# Binder variants against the PTS system cellobiose-specific IIA component

The target is the PTS system cellobiose-specific IIA component from Erysipelotrichaceae.

Target sequence: MNEVDLTQKIEQRLLMIVAHAGDANAKVFDAIDEYESGDTERAYAILDEAQKELLIAHRSQYELMNEEAQGEEIVPSILMIHAMDICMNAANSIQYTKRLIALLETKK

Starting binder sequence: MSEKIKKLLIDLLALPDPSEEEFANAMKELFEIADEELANAKSEEEKDKIKFFKPFALKVIYFLQQYHADKRELKNSQ

Here is the predicted structure of the unmutated complex.
């Protein structure tokens, strides 16, 4: 595999990571909508789905960085930094929303 | 990226399930390396490189911390 093909494959992996993390974050908003409508059980189910999709993105990014580390070449790129940020944002969004719903439930 | 910071990240990536203490030690080591390299830098260009790679490396450490915490959380919810 030449360097151009490898670079394109890495970029495709990063774009898929961004897509999965973005989808996970979108599910968080769906969960908030379900909670607002009174369906707390459905809200938690959607957050569970979001966490599973985020893990796909997280694991994919971890694997990519680990492959770079095995070649002793960890090179920052704007897309790599963006993918990490989107993953971390989705993780925080899920955790924050779970805690907020749990808090609101105790105040009912 | 300096060879010391790169080695720090490579070593951390090689750990299969780093503890919270190991992440805290990695962050401390990163700041110690960056402070030493800034103190020894001989040009503004060298300083600028360290100022870029320090927050990049910290972001990698935070990402790994979240990844491993999320992985443990999913396993514990079985």

All structures and binding outcomes here are computed predictions, not laboratory measurements.

## Variant 1

What does p.Tyr62Gln/p.His68Phe/p.Lys71Leu, in helix 3, do to the starting binder?

Prediction: It boosts binding, and this variant becomes the parent sequence. Binder Phe68 rests against target Tyr62, which histidine only grazed, so aromatic packing may help, although no swap is tested alone. Binder positions 62 and 71 remain peripheral, and binder Leu13 loses its backbone hydrogen bond to target Tyr62.

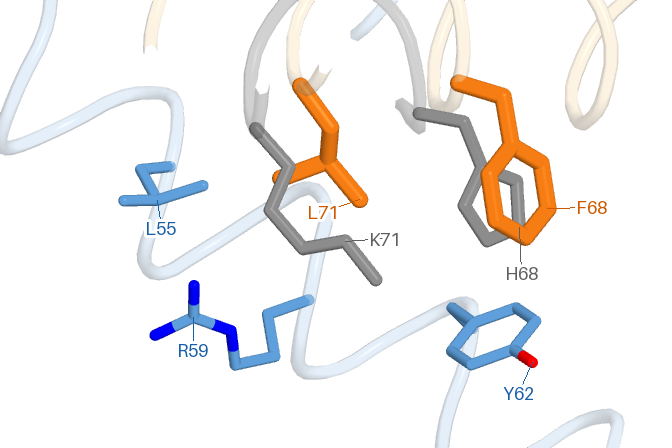
Swaps p.His68Phe/p.Lys71Leu, with old side chains gray, new ones orange, and target Leu55, Arg59 and Tyr62 blue. Here and below, any dashes link polar atoms that lie close in one sampled model; the discussion ignores those that don't recur across predictions.

## Variant 2

How does p.Phe56Pro/p.Phe68Ile/p.Asp70Arg, also in helix 3, fare?

Prediction: The variant binds far more weakly. It cannot be placed reliably on the target, so its contacts are unknown. Proline may distort the helix, and it removes a ring that touched target Ile74, Pro76, Met80, Ile81 and Met84. The other swaps may also contribute.

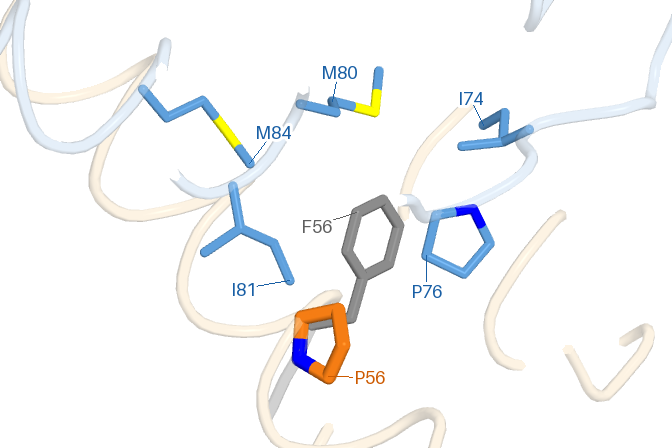
Swap p.Phe56Pro overlaid on the parent's pose, with target Ile74, Pro76, Met80, Ile81 and Met84.

## Variant 3

What follows from enlarging a helix 3 ring with p.Phe63Trp?

Prediction: Binding is about the same, and the parent sequence stays. Tryptophan keeps most of phenylalanine's contacts and adds a hydrogen bond to target His58. Binder Gln66 loses one to target Asn92, perhaps offsetting the gain.

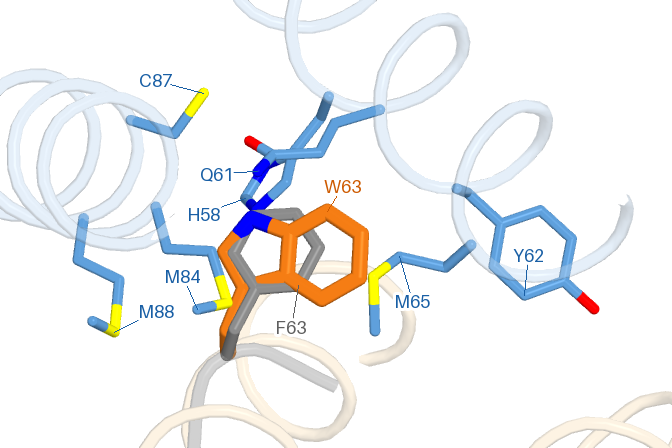
Swap p.Phe63Trp among target His58, Gln61, Met65, Met84 and Met88.

## Variant 4

What happens with p.Leu15Phe/p.Phe56Ile, in a loop and helix 3?

Prediction: Binding is greatly diminished. Binder Phe15 finds no lasting contact. Binder Ile56 keeps target Pro76 and Ile81 but loses Ile74, Met80 and Met84, while binder Phe52 and Phe53 leave Pro76. Isoleucine seems too small for this hydrophobic patch.

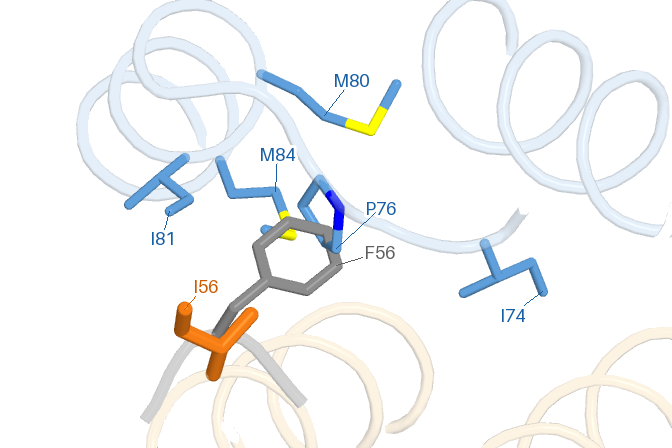
Swap p.Phe56Ile with target Ile74, Pro76, Met80, Ile81 and Met84.

## Variant 5

How does p.Leu13Val/p.Phe52Asp, in helices 1 and 3, compare with the parent sequence?

Prediction: It binds more weakly. Binder Val13 trades packing against target Tyr62 for a backbone hydrogen bond, and binder Asp52 gives up target Pro76. A shorter side chain at 13 or a charge near a nonpolar surface could each be responsible.

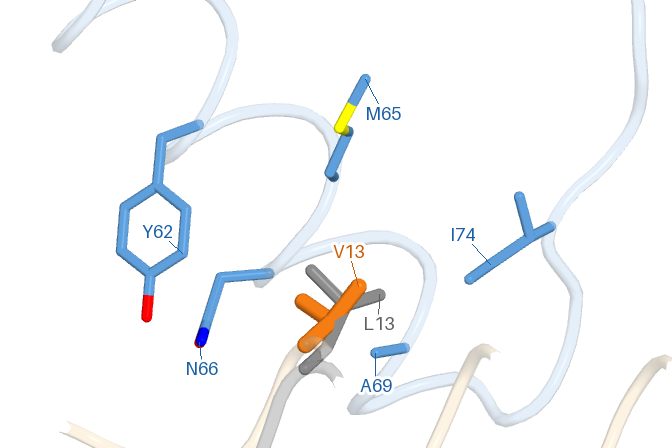
Swap p.Leu13Val with target Tyr62, Met65, Asn66 and Ala69.

## Variant 6

Does the loop swap p.Leu15Ile alter binding?

Prediction: Binding is essentially unchanged, and the swap is not kept. Both side chains only brush target Tyr62, so their shape probably matters little.

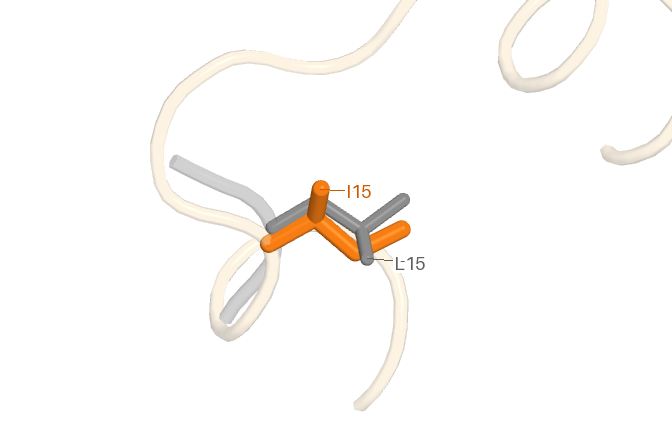
Swap p.Leu15Ile, with no target residue near enough to draw.

## Variant 7

What is the effect of p.Phe52Tyr/p.Phe53Trp/p.Leu64Met in helix 3?

Prediction: Together these swaps diminish binding. Both larger rings still meet target Pro76, while binder Met64 keeps target Tyr62 but loses Met65. Flexible methionine may fit less snugly than leucine, though the contacts do not single out a cause.

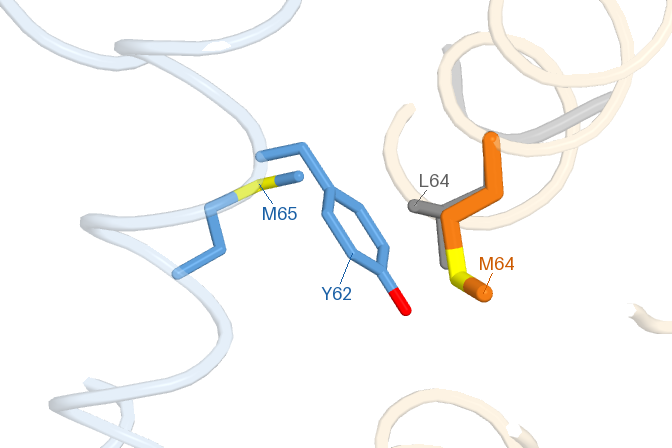
Swap p.Leu64Met beside target Tyr62 and Met65.

## Variant 8

What comes of p.Leu9Ile/p.Val60Met/p.Phe63Asn, spanning helices 1 and 3?

Prediction: Weaker binding results. Binder Asn63 hydrogen-bonds to the backbone of target Met84 but loses the ring's contacts with His58, Gln61, Met65 and Cys87, plausibly leaving the site underfilled. Binder Met60 exchanges target Met84 for Ile74, and binder Ile9 has no stable partner.

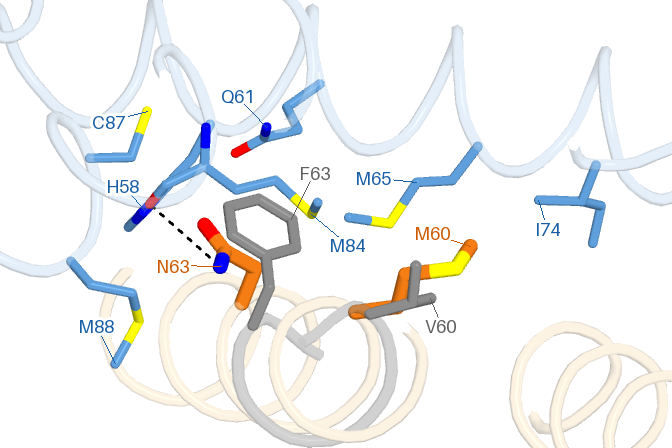
Swaps p.Val60Met/p.Phe63Asn with target His58, Met65, Ile74, Met84 and Met88.

## Variant 9

What does p.Leu9Ile do alone in helix 1?

Prediction: It makes little difference to binding and is not retained, although isoleucine sits more closely against target Ile74 than leucine did. This suggests that variant 8 suffers from its helix 3 swaps.

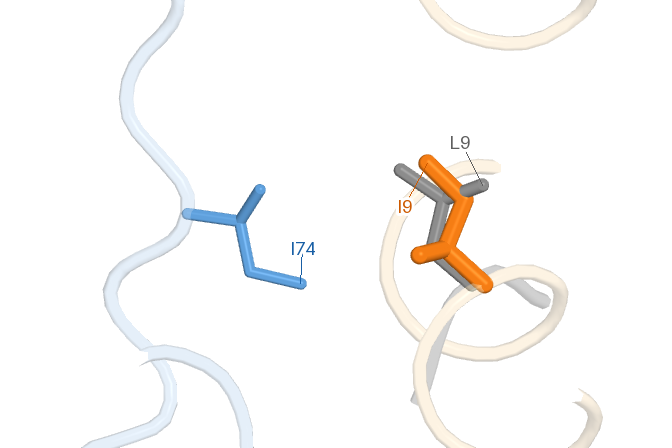
Swap p.Leu9Ile next to target Ile74.

## Variant 10

How does the binder respond to p.Ile10Asn/p.Leu74Glu, in helices 1 and 3?

Prediction: It binds more tightly, giving a new parent sequence. Binder Asn10 loses target Glu72 and only skims Ala69, while binder Glu74 lies closer against target Leu55. Target Glu73 gains a backbone hydrogen bond from binder Met1 and contact with binder Lys6. These gains may outweigh packing lost elsewhere, but neither swap can be credited alone.

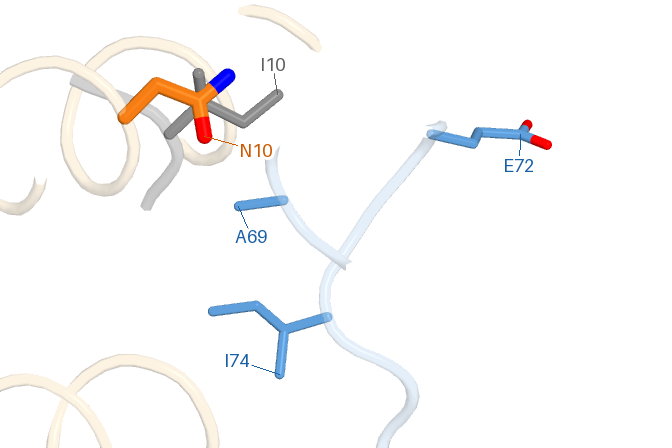
Swap p.Ile10Asn with target Ala69, Glu72 and Ile74.

## Variant 11

What if p.Phe52Leu removes a ring from helix 3?

Prediction: Binding holds roughly level, and the parent sequence stays. Leucine loses the ring's contact with target Pro76, while binder Phe56 picks up target Val75. The ring at 52 therefore appears dispensable.

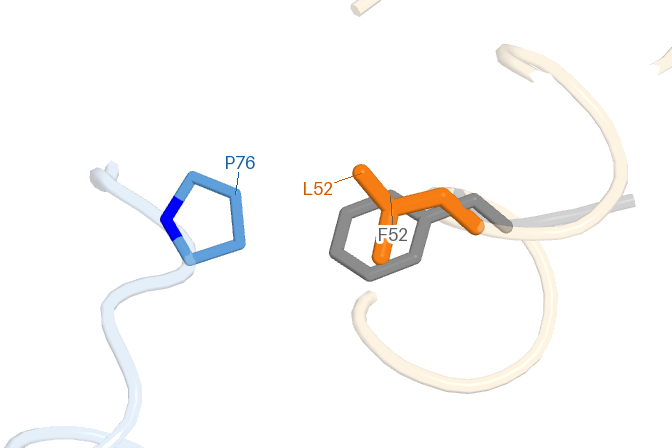
Swap p.Phe52Leu near target Pro76.

## Variant 12

How does p.Phe56Ile fare by itself in helix 3?

Prediction: This variant binds far more weakly. Isoleucine loses target Ile74 and Met84, and binder Phe52 and Phe53 again leave target Pro76. The isolated swap supports the reading of variant 4: the broad ring probably both fills the patch and steadies its neighbors.

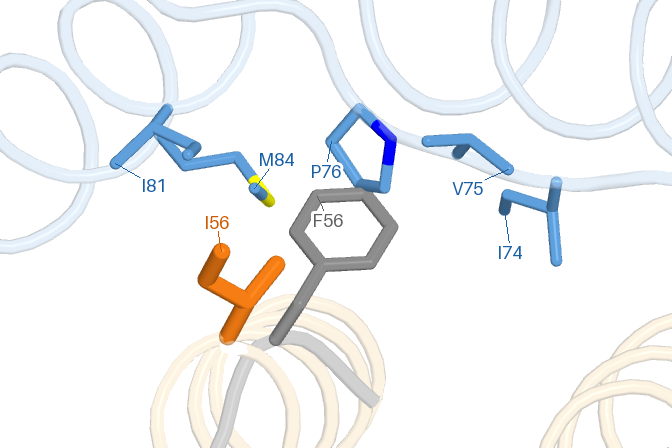
Swap p.Phe56Ile with target Ile74, Val75, Pro76, Ile81 and Met84.

## Variant 13

What does p.Val60Arg/p.Leu64Val do in the middle of helix 3?

Prediction: It sharply diminishes binding. Binder Arg60 forms a salt bridge with target Glu68, but brings charge among nonpolar Met65, Ile74 and Met84, which may cost more than the bridge returns. Binder Val64 still meets target Tyr62, and binder Gln66 loses its hydrogen bond to target Asn92. Either swap could contribute.

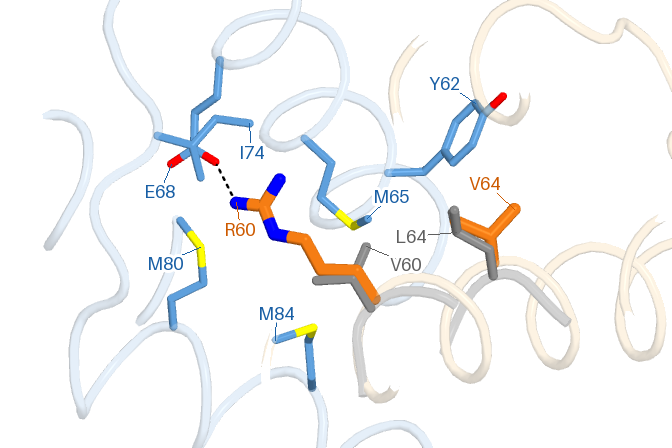
Swaps p.Val60Arg/p.Leu64Val with target Tyr62, Met65, Glu68, Ile74 and Met84.

## Variant 14

What happens when p.Asp70Leu removes a charge from helix 3?

Prediction: The variant binds more tightly and becomes the parent sequence. Leucine gives up aspartate's hydrogen bond to target His58 but nestles against both His58 and Gln51. Binder Gln66 now hydrogen-bonds to target His58, and binder Glu73 to target Gln51. Leucine is likely easier to bury, with its neighbors satisfying the polar groups.

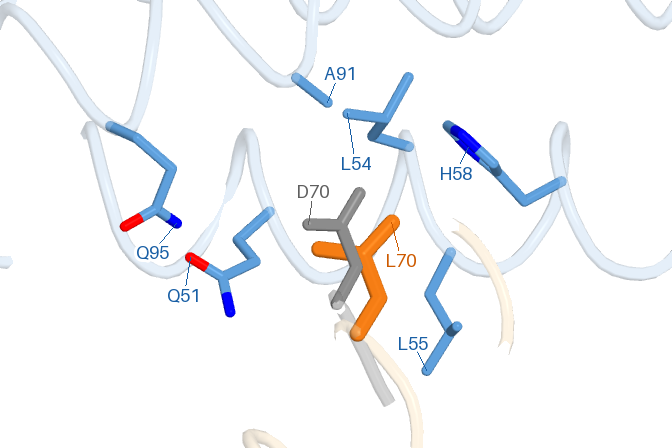
Swap p.Asp70Leu with target Gln51, Leu54, Leu55 and His58.

## Variant 15

Where does p.Phe63Asn/p.Leu64Gly/p.Leu71Glu, in helix 3, leave the binder?

Prediction: It binds much more weakly. Binder Asn63 retains only target Met84 and Met88, and binder Gly64 scarcely reaches target Tyr62. Binder Glu71 trades target Leu55 for a salt bridge with Arg59. Lost packing and glycine's tendency to loosen helices probably outweigh that bridge.

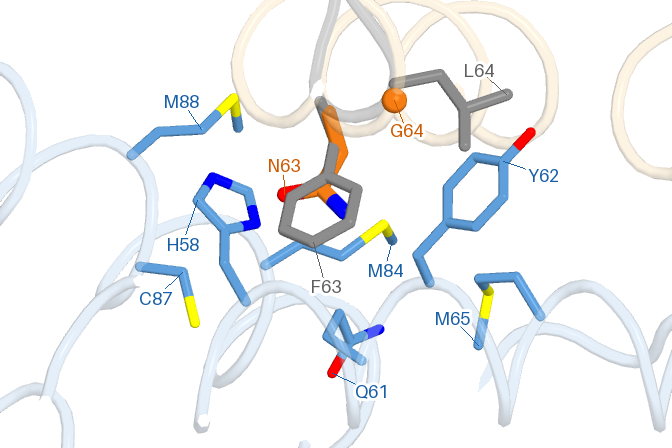
Swaps p.Phe63Asn/p.Leu64Gly with target His58, Tyr62, Met65, Met84 and Met88.

## Variant 16

What follows from p.Phe53Tyr/p.Leu70Lys, toward opposite ends of helix 3?

Prediction: Binding is far weaker, and the binder sits differently. Its Tyr53 and Lys70 only graze target Asn89 and Glu36, respectively, replacing contacts with target Pro76, Gln51 and His58. Lysine's charge may not suit leucine's site, but the paired swaps and changed pose leave the cause uncertain.

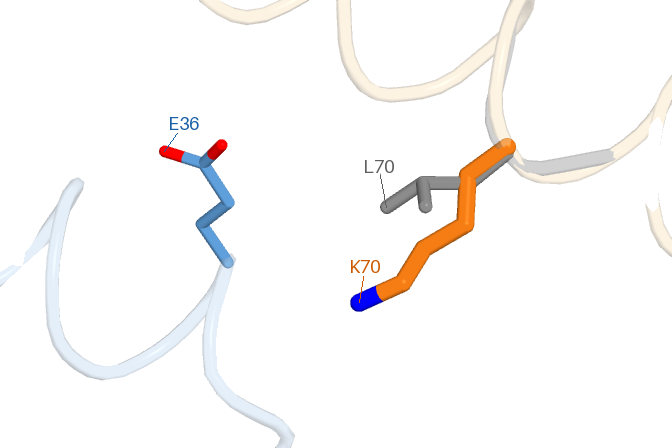
Swap p.Leu70Lys with target Glu36, the parent binder overlaid on the new pose.

## What the predictions favor

Variant 14 is the best overall and is predicted to bind far more tightly than the start, with a confidently modelled interface. It carries p.Ile10Asn/p.Tyr62Gln/p.His68Phe/p.Asp70Leu/p.Lys71Leu/p.Leu74Glu.

Final binder sequence: MSEKIKKLLNDLLALPDPSEEEFANAMKELFEIADEELANAKSEEEKDKIKFFKPFALKVIQFLQQYFALLREEKNSQ

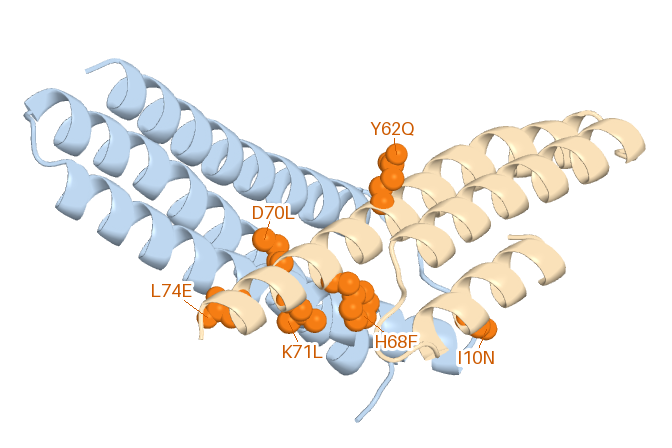
The final complex, with the target pale blue, the binder pale orange, and side chains that differ from the start as orange spheres.

The predictions favor a largely hydrophobic face on binder helix 3. Its clearest requirement is Phe56, spanning target Ile74, Pro76, Ile81 and Met84. Binder position 63 suits a large aromatic, phenylalanine or tryptophan, and position 70 prefers leucine to aspartate. Binder Val60, Leu64 and Phe68 also appear suitable, though only combined swaps test them.

Polar contacts border this face: binder Lys59 pairs with target Asp85, and binder Gln66 and Glu73 supply hydrogen bonds. These residues, like the extensively packed binder Tyr67, are never varied. Binder positions 9, 15 and 52 tolerate the nonpolar swaps tried singly.

The predictions argue against shrinking binder Phe56 and, less conclusively, against asparagine at 63, positive charge at 60 or 70, and proline or glycine within helix 3. They favor preserving close nonpolar packing over adding a salt bridge at its expense.